The target is a zinc finger DksA/TraR C4-type domain-containing protein from Synergistales.

Target sequence: MVDRVKELEALLQKEQKRIKNLLESLEAEGLEPQGPDHSDHPAEWASGLSQREYNEGEKVSLRHILAEIAHAMDKIQRHPEKVFKCEKCGKDIKDARVKAKPWARYCLTCRSRYEKSFLKRK

Starting minibinder sequence: QLRWDRLFDEAFALLDYLEEQVKKNKDLREEARKKATEFMEKIKEFPEKNRGFSYKAYDRFVDRYLEFLEKLQ

Co-folded model of the target and the binder:
């Protein structure tokens, strides 16, 4: 296994641990109503509803990224020669993108096309 | 304490500003790239220390940052 693949695996493991900890914190916050200053201020009660919606959106995003990390780790095990390749076009995923998002499946170009086809840009 | 929604709004604005400055003076290219990269690295450090970090906003910013780097080539 080449050094770049071991570095990628280490990045994925670090991000996985960090994201699991964040998700646990968000889930624990939902179970126990302590620490927020919502009860101290009427305007914060209105903000508290928005905060709950924000937290639910973040949990969805975190679970999605955990699934992407699991996919990337499986890819390292099964097809290490493809771990730096875009899954749509086969071109190399640039190093700066891999370092910022080690779970990335697509190059920047293909990612942009995917976003256009499913979601409104704004 | 940083607000994550405001942080990313400011981050997008910084990249727009730096692109404009480089268009006016190409000698600023290296400094602009360095400044944007330093900001990106700071963002990567905050998730471990801030419970309000948004991976959704981070994902959008990473793509914008990478487009910025390509434009400076």
């Amino acid at each position: 296994m080449v050094d770049r693949v071991k570095e990628l695996e280490a990045l994925l493991q670090k991000e996985q641990k960090r994201i699991k900890n964040l998700l646990e914190s968000l889930e624990a916050e939902g179970l126990e109503p302590q620490g927020p200053d919502h009860s101290d201020h009427p305007a914060e009660w209105a903000s508290g509803l928005s905060q709950r919606e924000y937290n639910e959106g973040e949990k969805v995003s975190l679970r999605h990224i955990l699934a992407e990390i699991a996919h990337a780790m499986d890819k390292i095990q099964r097809h290490p020669e493809k771990v730096f390749k875009c899954e749509k076009c086969g071109k190399d995923i640039k190093d700066a993108r891999v370092k910022a998002k080690p779970w990335a499946r697509y190059c920047l170009t293909c990612r942009s096309r995917y976003e256009k086809s499913f979601l409104k840009r704004k | 304490q940083l607000r994550w929604d405001r942080l990313f709004d400011e981050a997008f604005a910084l990249l727009d500003y730096l692109e404009e400055q480089v268009k006016k003076n190409k000698d600023l290219r290296e400094e602009a790239r360095k400044k944007a990269t330093e900001f990106m690295e700071k963002i990567k450090e905050f998730p471990e220390k801030n419970r309000g970090f948004s991976y959704k906003a981070y994902d959008r910013f990473v793509d914008r940052y990478l487009e910025f780097l390509e434009k400076l080539q």

Every structure and outcome here reflects how a computational model sees the interface, and none comes from an experiment.

Round 1 makes Y58F in the binder's third helix, and the variant scores below the baseline, which is the starting design. Tyr58 hydrogen bonds to the backbone of the target's Ala100. Phenylalanine keeps the ring but lacks the hydroxyl, so losing that bond is a plausible cause, although the model cannot place the variant reliably enough to show it.

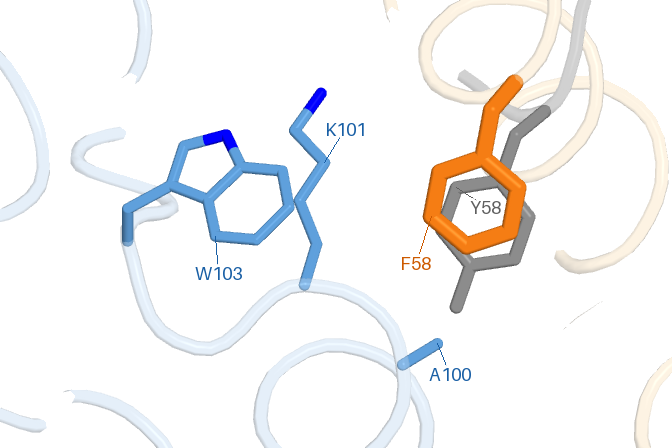
Y58F near target Ala100, Lys101 and Trp103, with the old side chain in gray, the new one in orange and the target's residues in blue. Only one of the repeated predictions is pictured each time, with dashes for its possible hydrogen bonds; a bond that most other predictions lack is treated as absent in the text.

Round 2 tries Y55R in the same helix, and the predicted effect is negative. Tyr55 lies against the target's Ile19, Leu22, Leu62, Ile65 and Trp103, hydrogen bonds to Glu15 and Arg18, and makes a backbone hydrogen bond to Glu58. Where arginine would sit is uncertain, but a flexible, charged side chain seems a poor match for this largely hydrophobic patch.

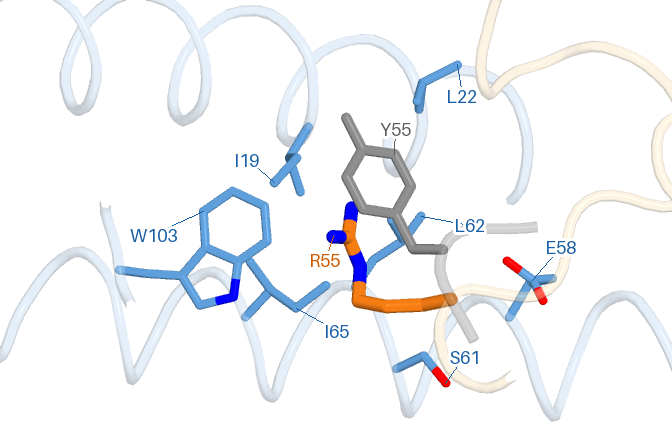
Y55R, overlaid on the baseline pose, with target Ile19, Leu22, Leu62, Ile65 and Trp103.

Round 3 combines E48L in the second helix with E67K and E70M in the third, a set computed to be unfavorable. In the baseline, the binder's Glu48 and Glu70 form salt bridges with the target's Arg18 and Lys94 respectively, while Glu67 rests against target Leu108. Removing the acids may cost that charge pairing, but the new contacts are unresolved and no single mutation can be blamed.

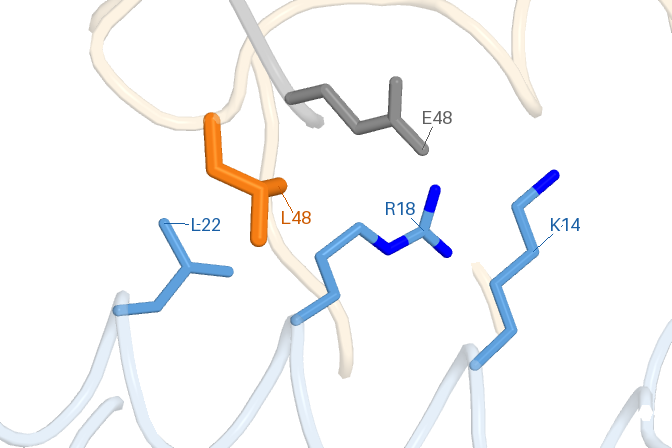
E48L, overlaid on the baseline pose, with target Lys14, Arg18 and Leu22.

With L66K in round 4, the design is less likely to bind, by the model. Leu66, on the binder's third helix, nestles against the target's Ala96, Arg97 and Leu108. No dependable arrangement emerges for lysine, which would presumably bring a positive charge into a nonpolar contact next to an arginine.

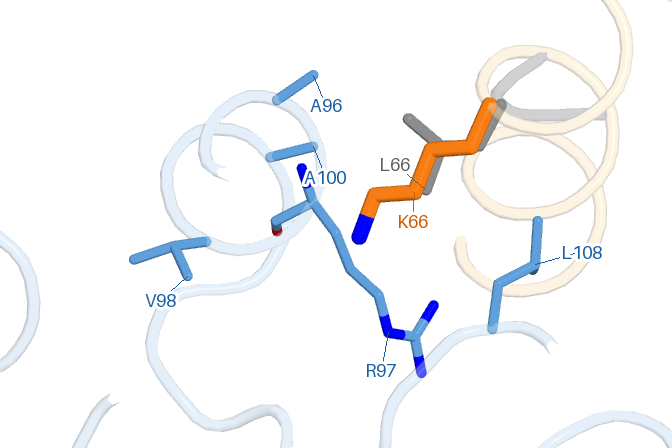
L66K, overlaid on the baseline pose, with target Ala96, Arg97 and Leu108.

Round 5 introduces P47L in the second helix and scores below the baseline. The binder's Pro47 leans on the target's Arg18. Leucine is bulkier and restrains the backbone less, but with the variant's position in doubt, the contacts do not explain the result.

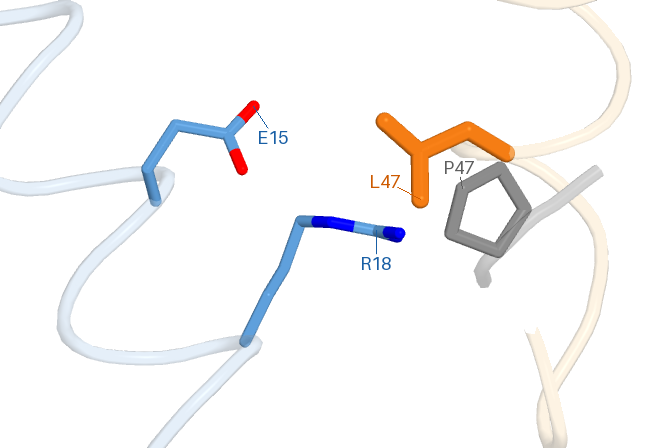
P47L beside target Glu15 and Arg18.

In round 6, Y55V is computed to be unfavorable. Valine is hydrophobic, yet probably too short to span the target's patch from Ile19 to Trp103 as tyrosine does, and it has no hydroxyl to offer Glu15 or Arg18. This is an inference from the baseline, since the new complex is poorly defined.

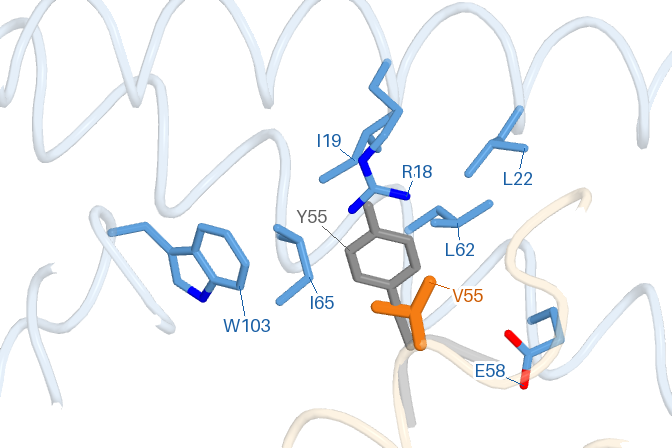
Y55V among target Arg18, Ile19, Leu22, Leu62, Ile65 and Trp103.

Round 7 brings together G52M, F53N and Y55Q, and their predicted effect is negative. In the loop before the binder's third helix, Gly52 makes a backbone hydrogen bond to target Tyr54, and Phe53 only grazes target Glu58. The model gives no trustworthy picture of the replacements. Loss of the Tyr55 ring is a reasonable suspect given rounds 2 and 6, though the loop mutations may contribute.

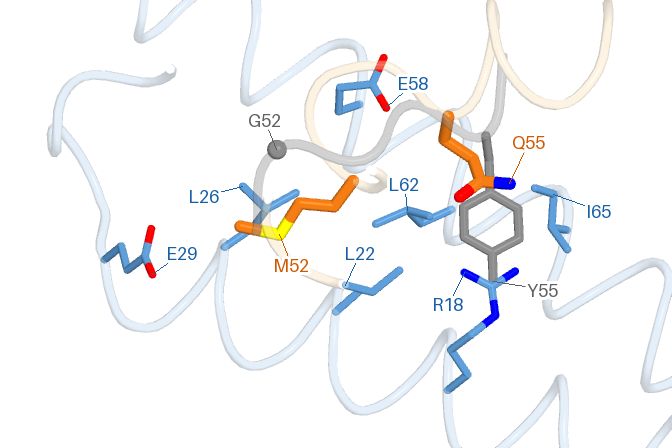
Y55Q and G52M with target Arg18, Leu22, Leu26, Glu29, Glu58, Leu62 and Ile65.

The round 8 variant carries F39M, E48Q and Y55T, and it scores below the baseline. Phe39, in the binder's second helix, has no lasting contact with the target. Glutamine cannot keep Glu48's salt bridge to target Arg18, and threonine offers the hydrophobic patch much less surface than Tyr55. Any of these could matter, and the predicted complex is too uncertain to say more.

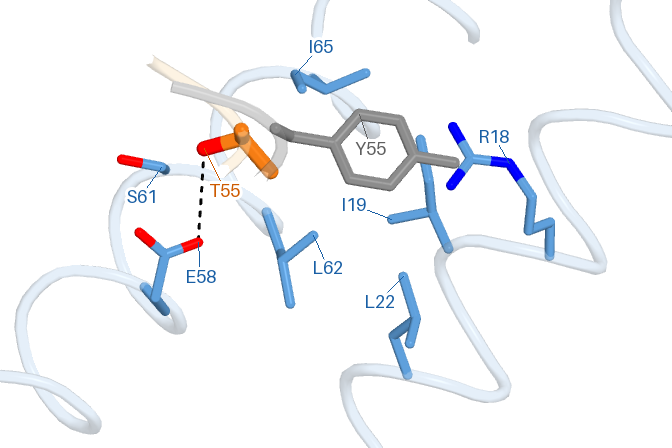
Y55T with target Arg18, Ile19, Leu22, Leu62 and Ile65.

Round 9 tests P47H, which the model finds less likely to bind. Histidine, like leucine earlier, yields no settled geometry to compare with proline's contact on target Arg18. Neither larger side chain appears to make up for the proline, for reasons that remain unclear.

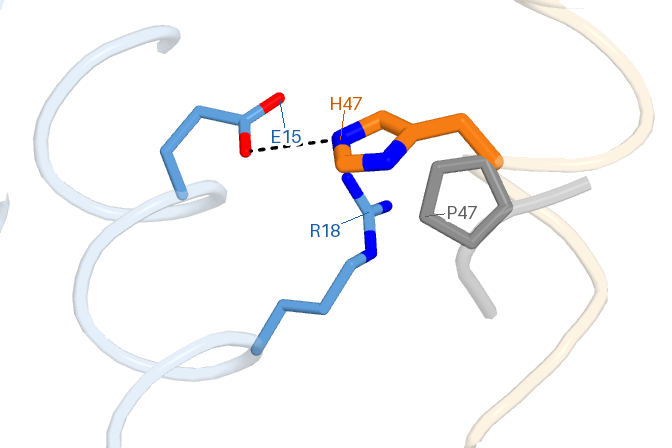
P47H next to target Glu15 and Arg18.

For F53M in round 10, the predicted effect is negative. The binder's Phe53 makes only glancing contact with target Glu58, and methionine cannot be located with confidence, so the interface offers no explanation. The ring might help shape the binder's own loop, but that is conjecture.

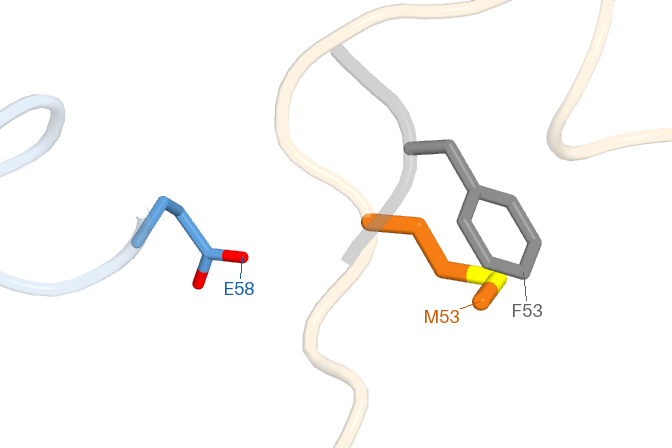
F53M near target Glu58.

Round 11 applies K44E, Y55R and E67D, which together are computed to be unfavorable. In the baseline, Lys44 of the second helix makes a backbone hydrogen bond to target Arg18, and Glu67 touches target Leu108. The variant has no clear docking position. Y55R was already unfavorable alone, so this round says little about the charge reversal at 44 or the shorter acid at 67.

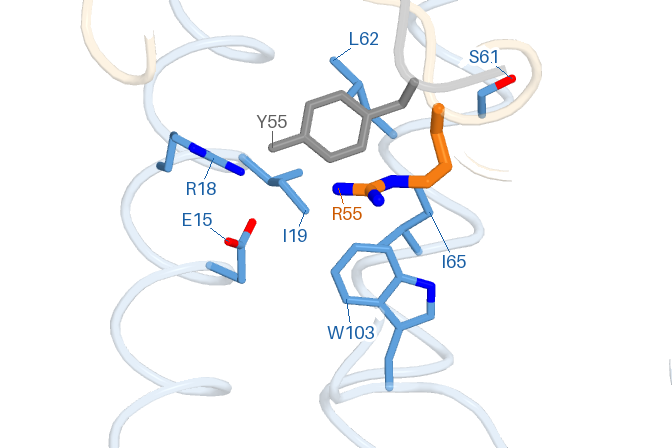
Y55R, overlaid on the baseline pose, with target Glu15, Arg18, Ile19, Leu62, Ile65 and Trp103.

Round 12 makes G52A and scores about level with the baseline. The backbone hydrogen bond from the binder's Gly52 to target Tyr54 disappears, and alanine finds no consistent partner in its place. That bond therefore seems dispensable, and the loop tolerates an added methyl group. The mutation is not carried forward.

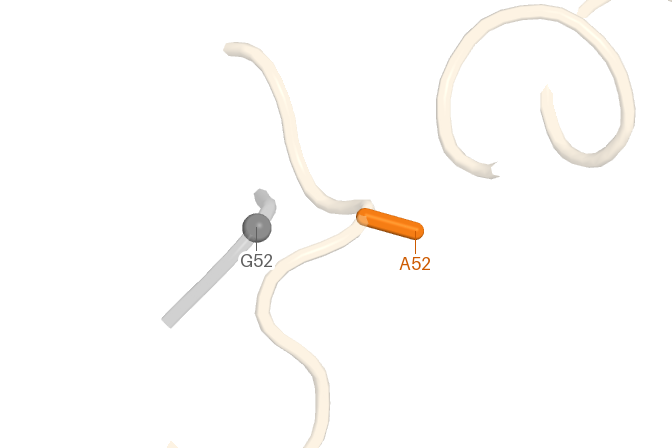
G52A, with no target residue close enough to be drawn.

In round 13, K44D, Y55M and E67Y leave the design less likely to bind, by the model. They alter the binder residues that meet target Arg18, the hydrophobic patch and Leu108, and their own contacts cannot be read reliably. Methionine is nonpolar but lacks tyrosine's flat ring and hydroxyl, a possible cost that cannot be separated from the other mutations.

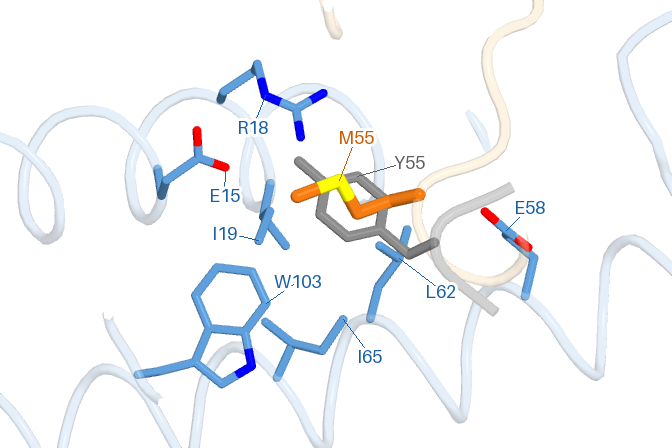
Y55M with target Glu15, Arg18, Ile19, Leu62, Ile65 and Trp103.

Round 14 tries L66F, and the variant scores far above the baseline. Phe66 sits against the same target residues as leucine did: Ala96, Arg97 and Leu108. Its broader, uncharged ring probably covers that surface more fully, which would also fit the result for lysine in round 4.

Contacts shift elsewhere too. The binder's Tyr58 now presses against target Trp103, and its Asp59 hydrogen bonds to the same tryptophan. Meanwhile Lys44 loses its backbone bond to target Arg18, and Glu70 its salt bridge to target Lys94, suggesting that neither is essential. As the only mutation, L66F gets the credit, and this variant becomes the baseline.

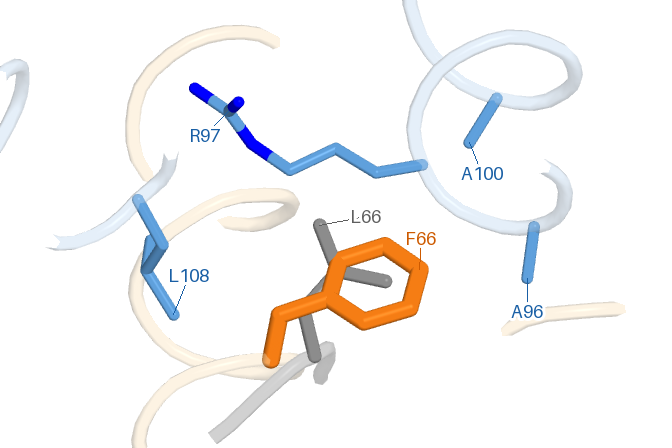
L66F with target Ala96, Arg97, Ala100 and Leu108.

Round 15 introduces D59R in the third helix, and the predicted effect is strongly negative. The binder's Asp59 forms salt bridges with the target's Lys101 and Arg111 in addition to its hydrogen bond with Trp103. Arginine would put a positive charge beside those basic residues, likely turning attraction into repulsion. The model finds no convincing placement for the variant, and Asp59 stays.

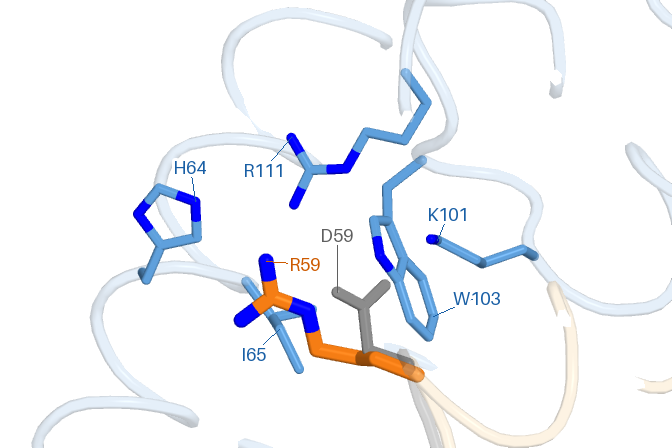
D59R with target His64, Ile65, Lys101, Trp103 and Arg111.

Round 16 combines R3F, Y58W and F66Y, and scores below the baseline. Arg3, in the binder's first helix, hydrogen bonds to target Gln51 and lies against Gln51 and Tyr54, whereas Phe3 holds no stable contact. Trp58 keeps the bond to the backbone of target Ala100 and the contact with Trp103, but not the packing against Ala100. Tyr66 still meets target Ala96 and Arg97 but no longer Leu108.

The binder's Pro47 and Glu67 also part from target Arg18 and Leu108 respectively. With losses this scattered, the outcome cannot be assigned to one mutation.

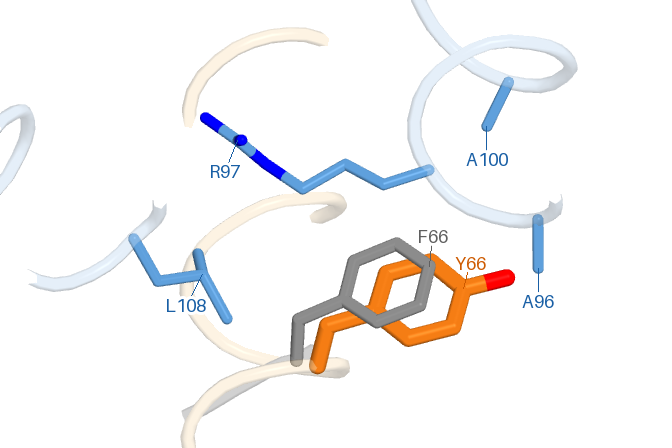
F66Y with target Ala96, Arg97, Ala100 and Leu108.

Round 17 combines P47K, K56R and Y58W, and the design is more likely to bind, by the model. Where proline simply rested on target Arg18, Lys47 makes a backbone hydrogen bond to it and a salt bridge to target Glu15, at the price of sitting near Arg18's positive charge. That salt bridge may be what leucine and histidine lacked. In the third helix, Arg56 touches target Ser61 as lysine did, and Trp58 preserves tyrosine's bond to the target's Ala100 backbone and its packing against Ala100 and Trp103. Unlike phenylalanine, tryptophan has a ring NH to donate.

Elsewhere, the binder's Asn50 gains a backbone bond to target Arg18, Tyr55 adds packing against target Glu15, and Glu48 gives up its salt bridge to Arg18. The contacts change most around position 47, but no variant isolates its contribution. All three mutations join L66F in the baseline.

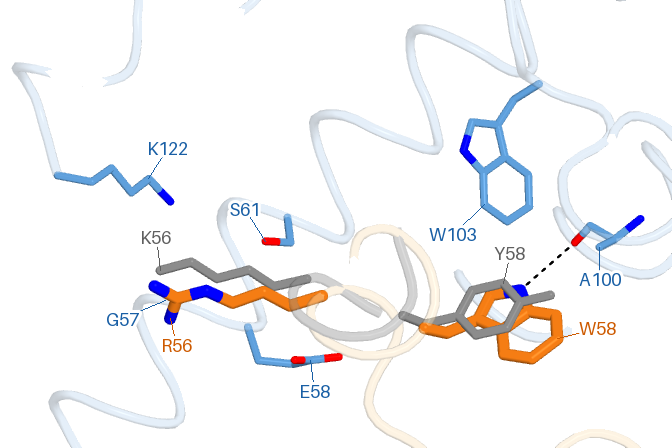
Y58W and K56R with target Gly57, Glu58, Ser61, Ala100 and Trp103.

In round 18, E48K, R51Q and D59E are computed to be roughly neutral. The binder's Glu48, by now paired with target Lys14, loses that salt bridge as a lysine that only skims Arg18. In the loop, Gln51 stays at the fringe of target Arg18 and Leu22, as arginine did. Glu59 retains aspartate's salt bridge to target Lys101 and hydrogen bond to Trp103, and its longer chain adds packing against both and against Ile65.

Target Leu108 gains contact with the binder's Phe66 and loses it with Asp63, while binder Glu67 comes near the like charge of target Glu115. Gains and losses may cancel. Compared with round 15, this suggests that charge matters more than length at position 59. The baseline is unchanged.

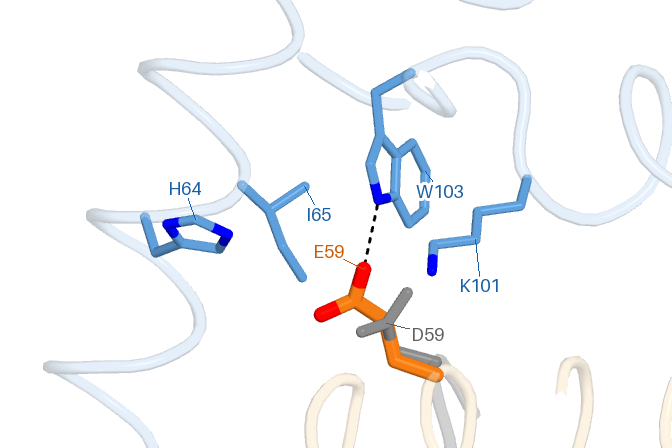
D59E with target His64, Ile65, Lys101 and Trp103.

Round 19 makes E48R, N50T and Y55M, with a negative predicted effect. Arg48 lacks the salt bridge to target Lys14, and Thr50 in the loop lacks the backbone bond to target Arg18, which both now merely brush. Met55 keeps the backbone bond to target Glu58 and lies against Arg18, Ile19, Leu62 and Trp103, but loses tyrosine's contacts with Glu15, Leu22 and Ile65. A new backbone bond from binder Gln1 to target Tyr54 apparently does not compensate. Thinner coverage of the patch fits the earlier results at position 55, though the other mutations may share responsibility.

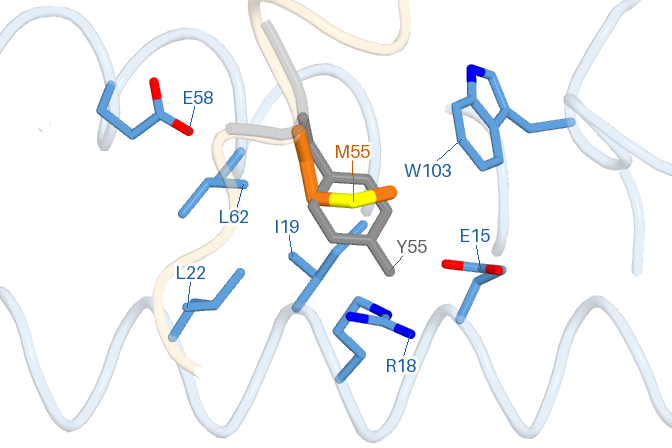
Y55M with target Glu15, Arg18, Ile19, Leu22, Glu58, Leu62 and Trp103.

The best design overall is the one from round 17, carrying P47K, K56R, Y58W and L66F. It scores far above the starting design, and the model is confident in its interface.

Final sequence: QLRWDRLFDEAFALLDYLEEQVKKNKDLREEARKKATEFMEKIKEFKEKNRGFSYRAWDRFVDRYFEFLEKLQ

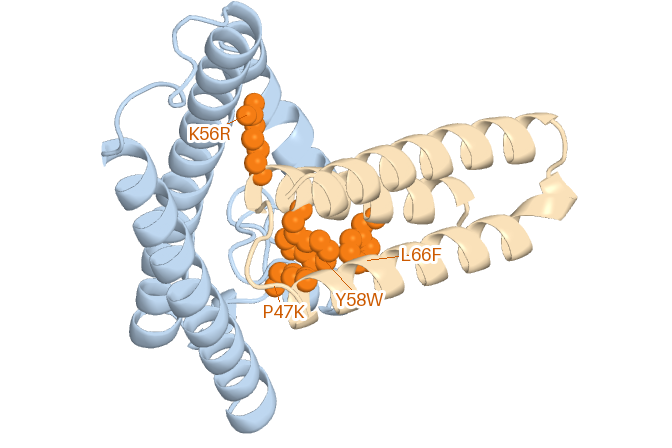
The whole final complex, with the target in pale blue, the binder in pale orange and the side chains that differ from the start as orange spheres.

Against this target, the predictions favor a binder whose third helix presents aromatic side chains interspersed with acids. At binder position 55 they favor tyrosine, which covers the target's Ile19, Leu22, Leu62, Ile65 and Trp103 while hydrogen bonding to Glu15. Position 58 appears to need a ring that can also donate a hydrogen bond to the target's Ala100 backbone, as tyrosine and tryptophan do. At position 66, phenylalanine against target Ala96 and Arg97 gives the clearest predicted gain.

The target's basic residues are met by an acid at binder position 59, pairing with Lys101, and by the binder's Asp63, pairing with Arg97, Lys101 and Arg111. Binder Val62 adds packing against target Ala100 and Lys101, although neither it nor Asp63 is tested by mutation. On the second helix, Lys47 and Glu48 complement the target's Glu15 and Lys14, with the evidence for lysine coming only from a combined change.

The predictions argue against replacing the binder's Tyr55, placing a positive charge at 59 or 66, removing the hydrogen bond donor at 58, or using leucine or histidine at 47. They also favor phenylalanine over methionine at 53, even though that residue hardly meets the target.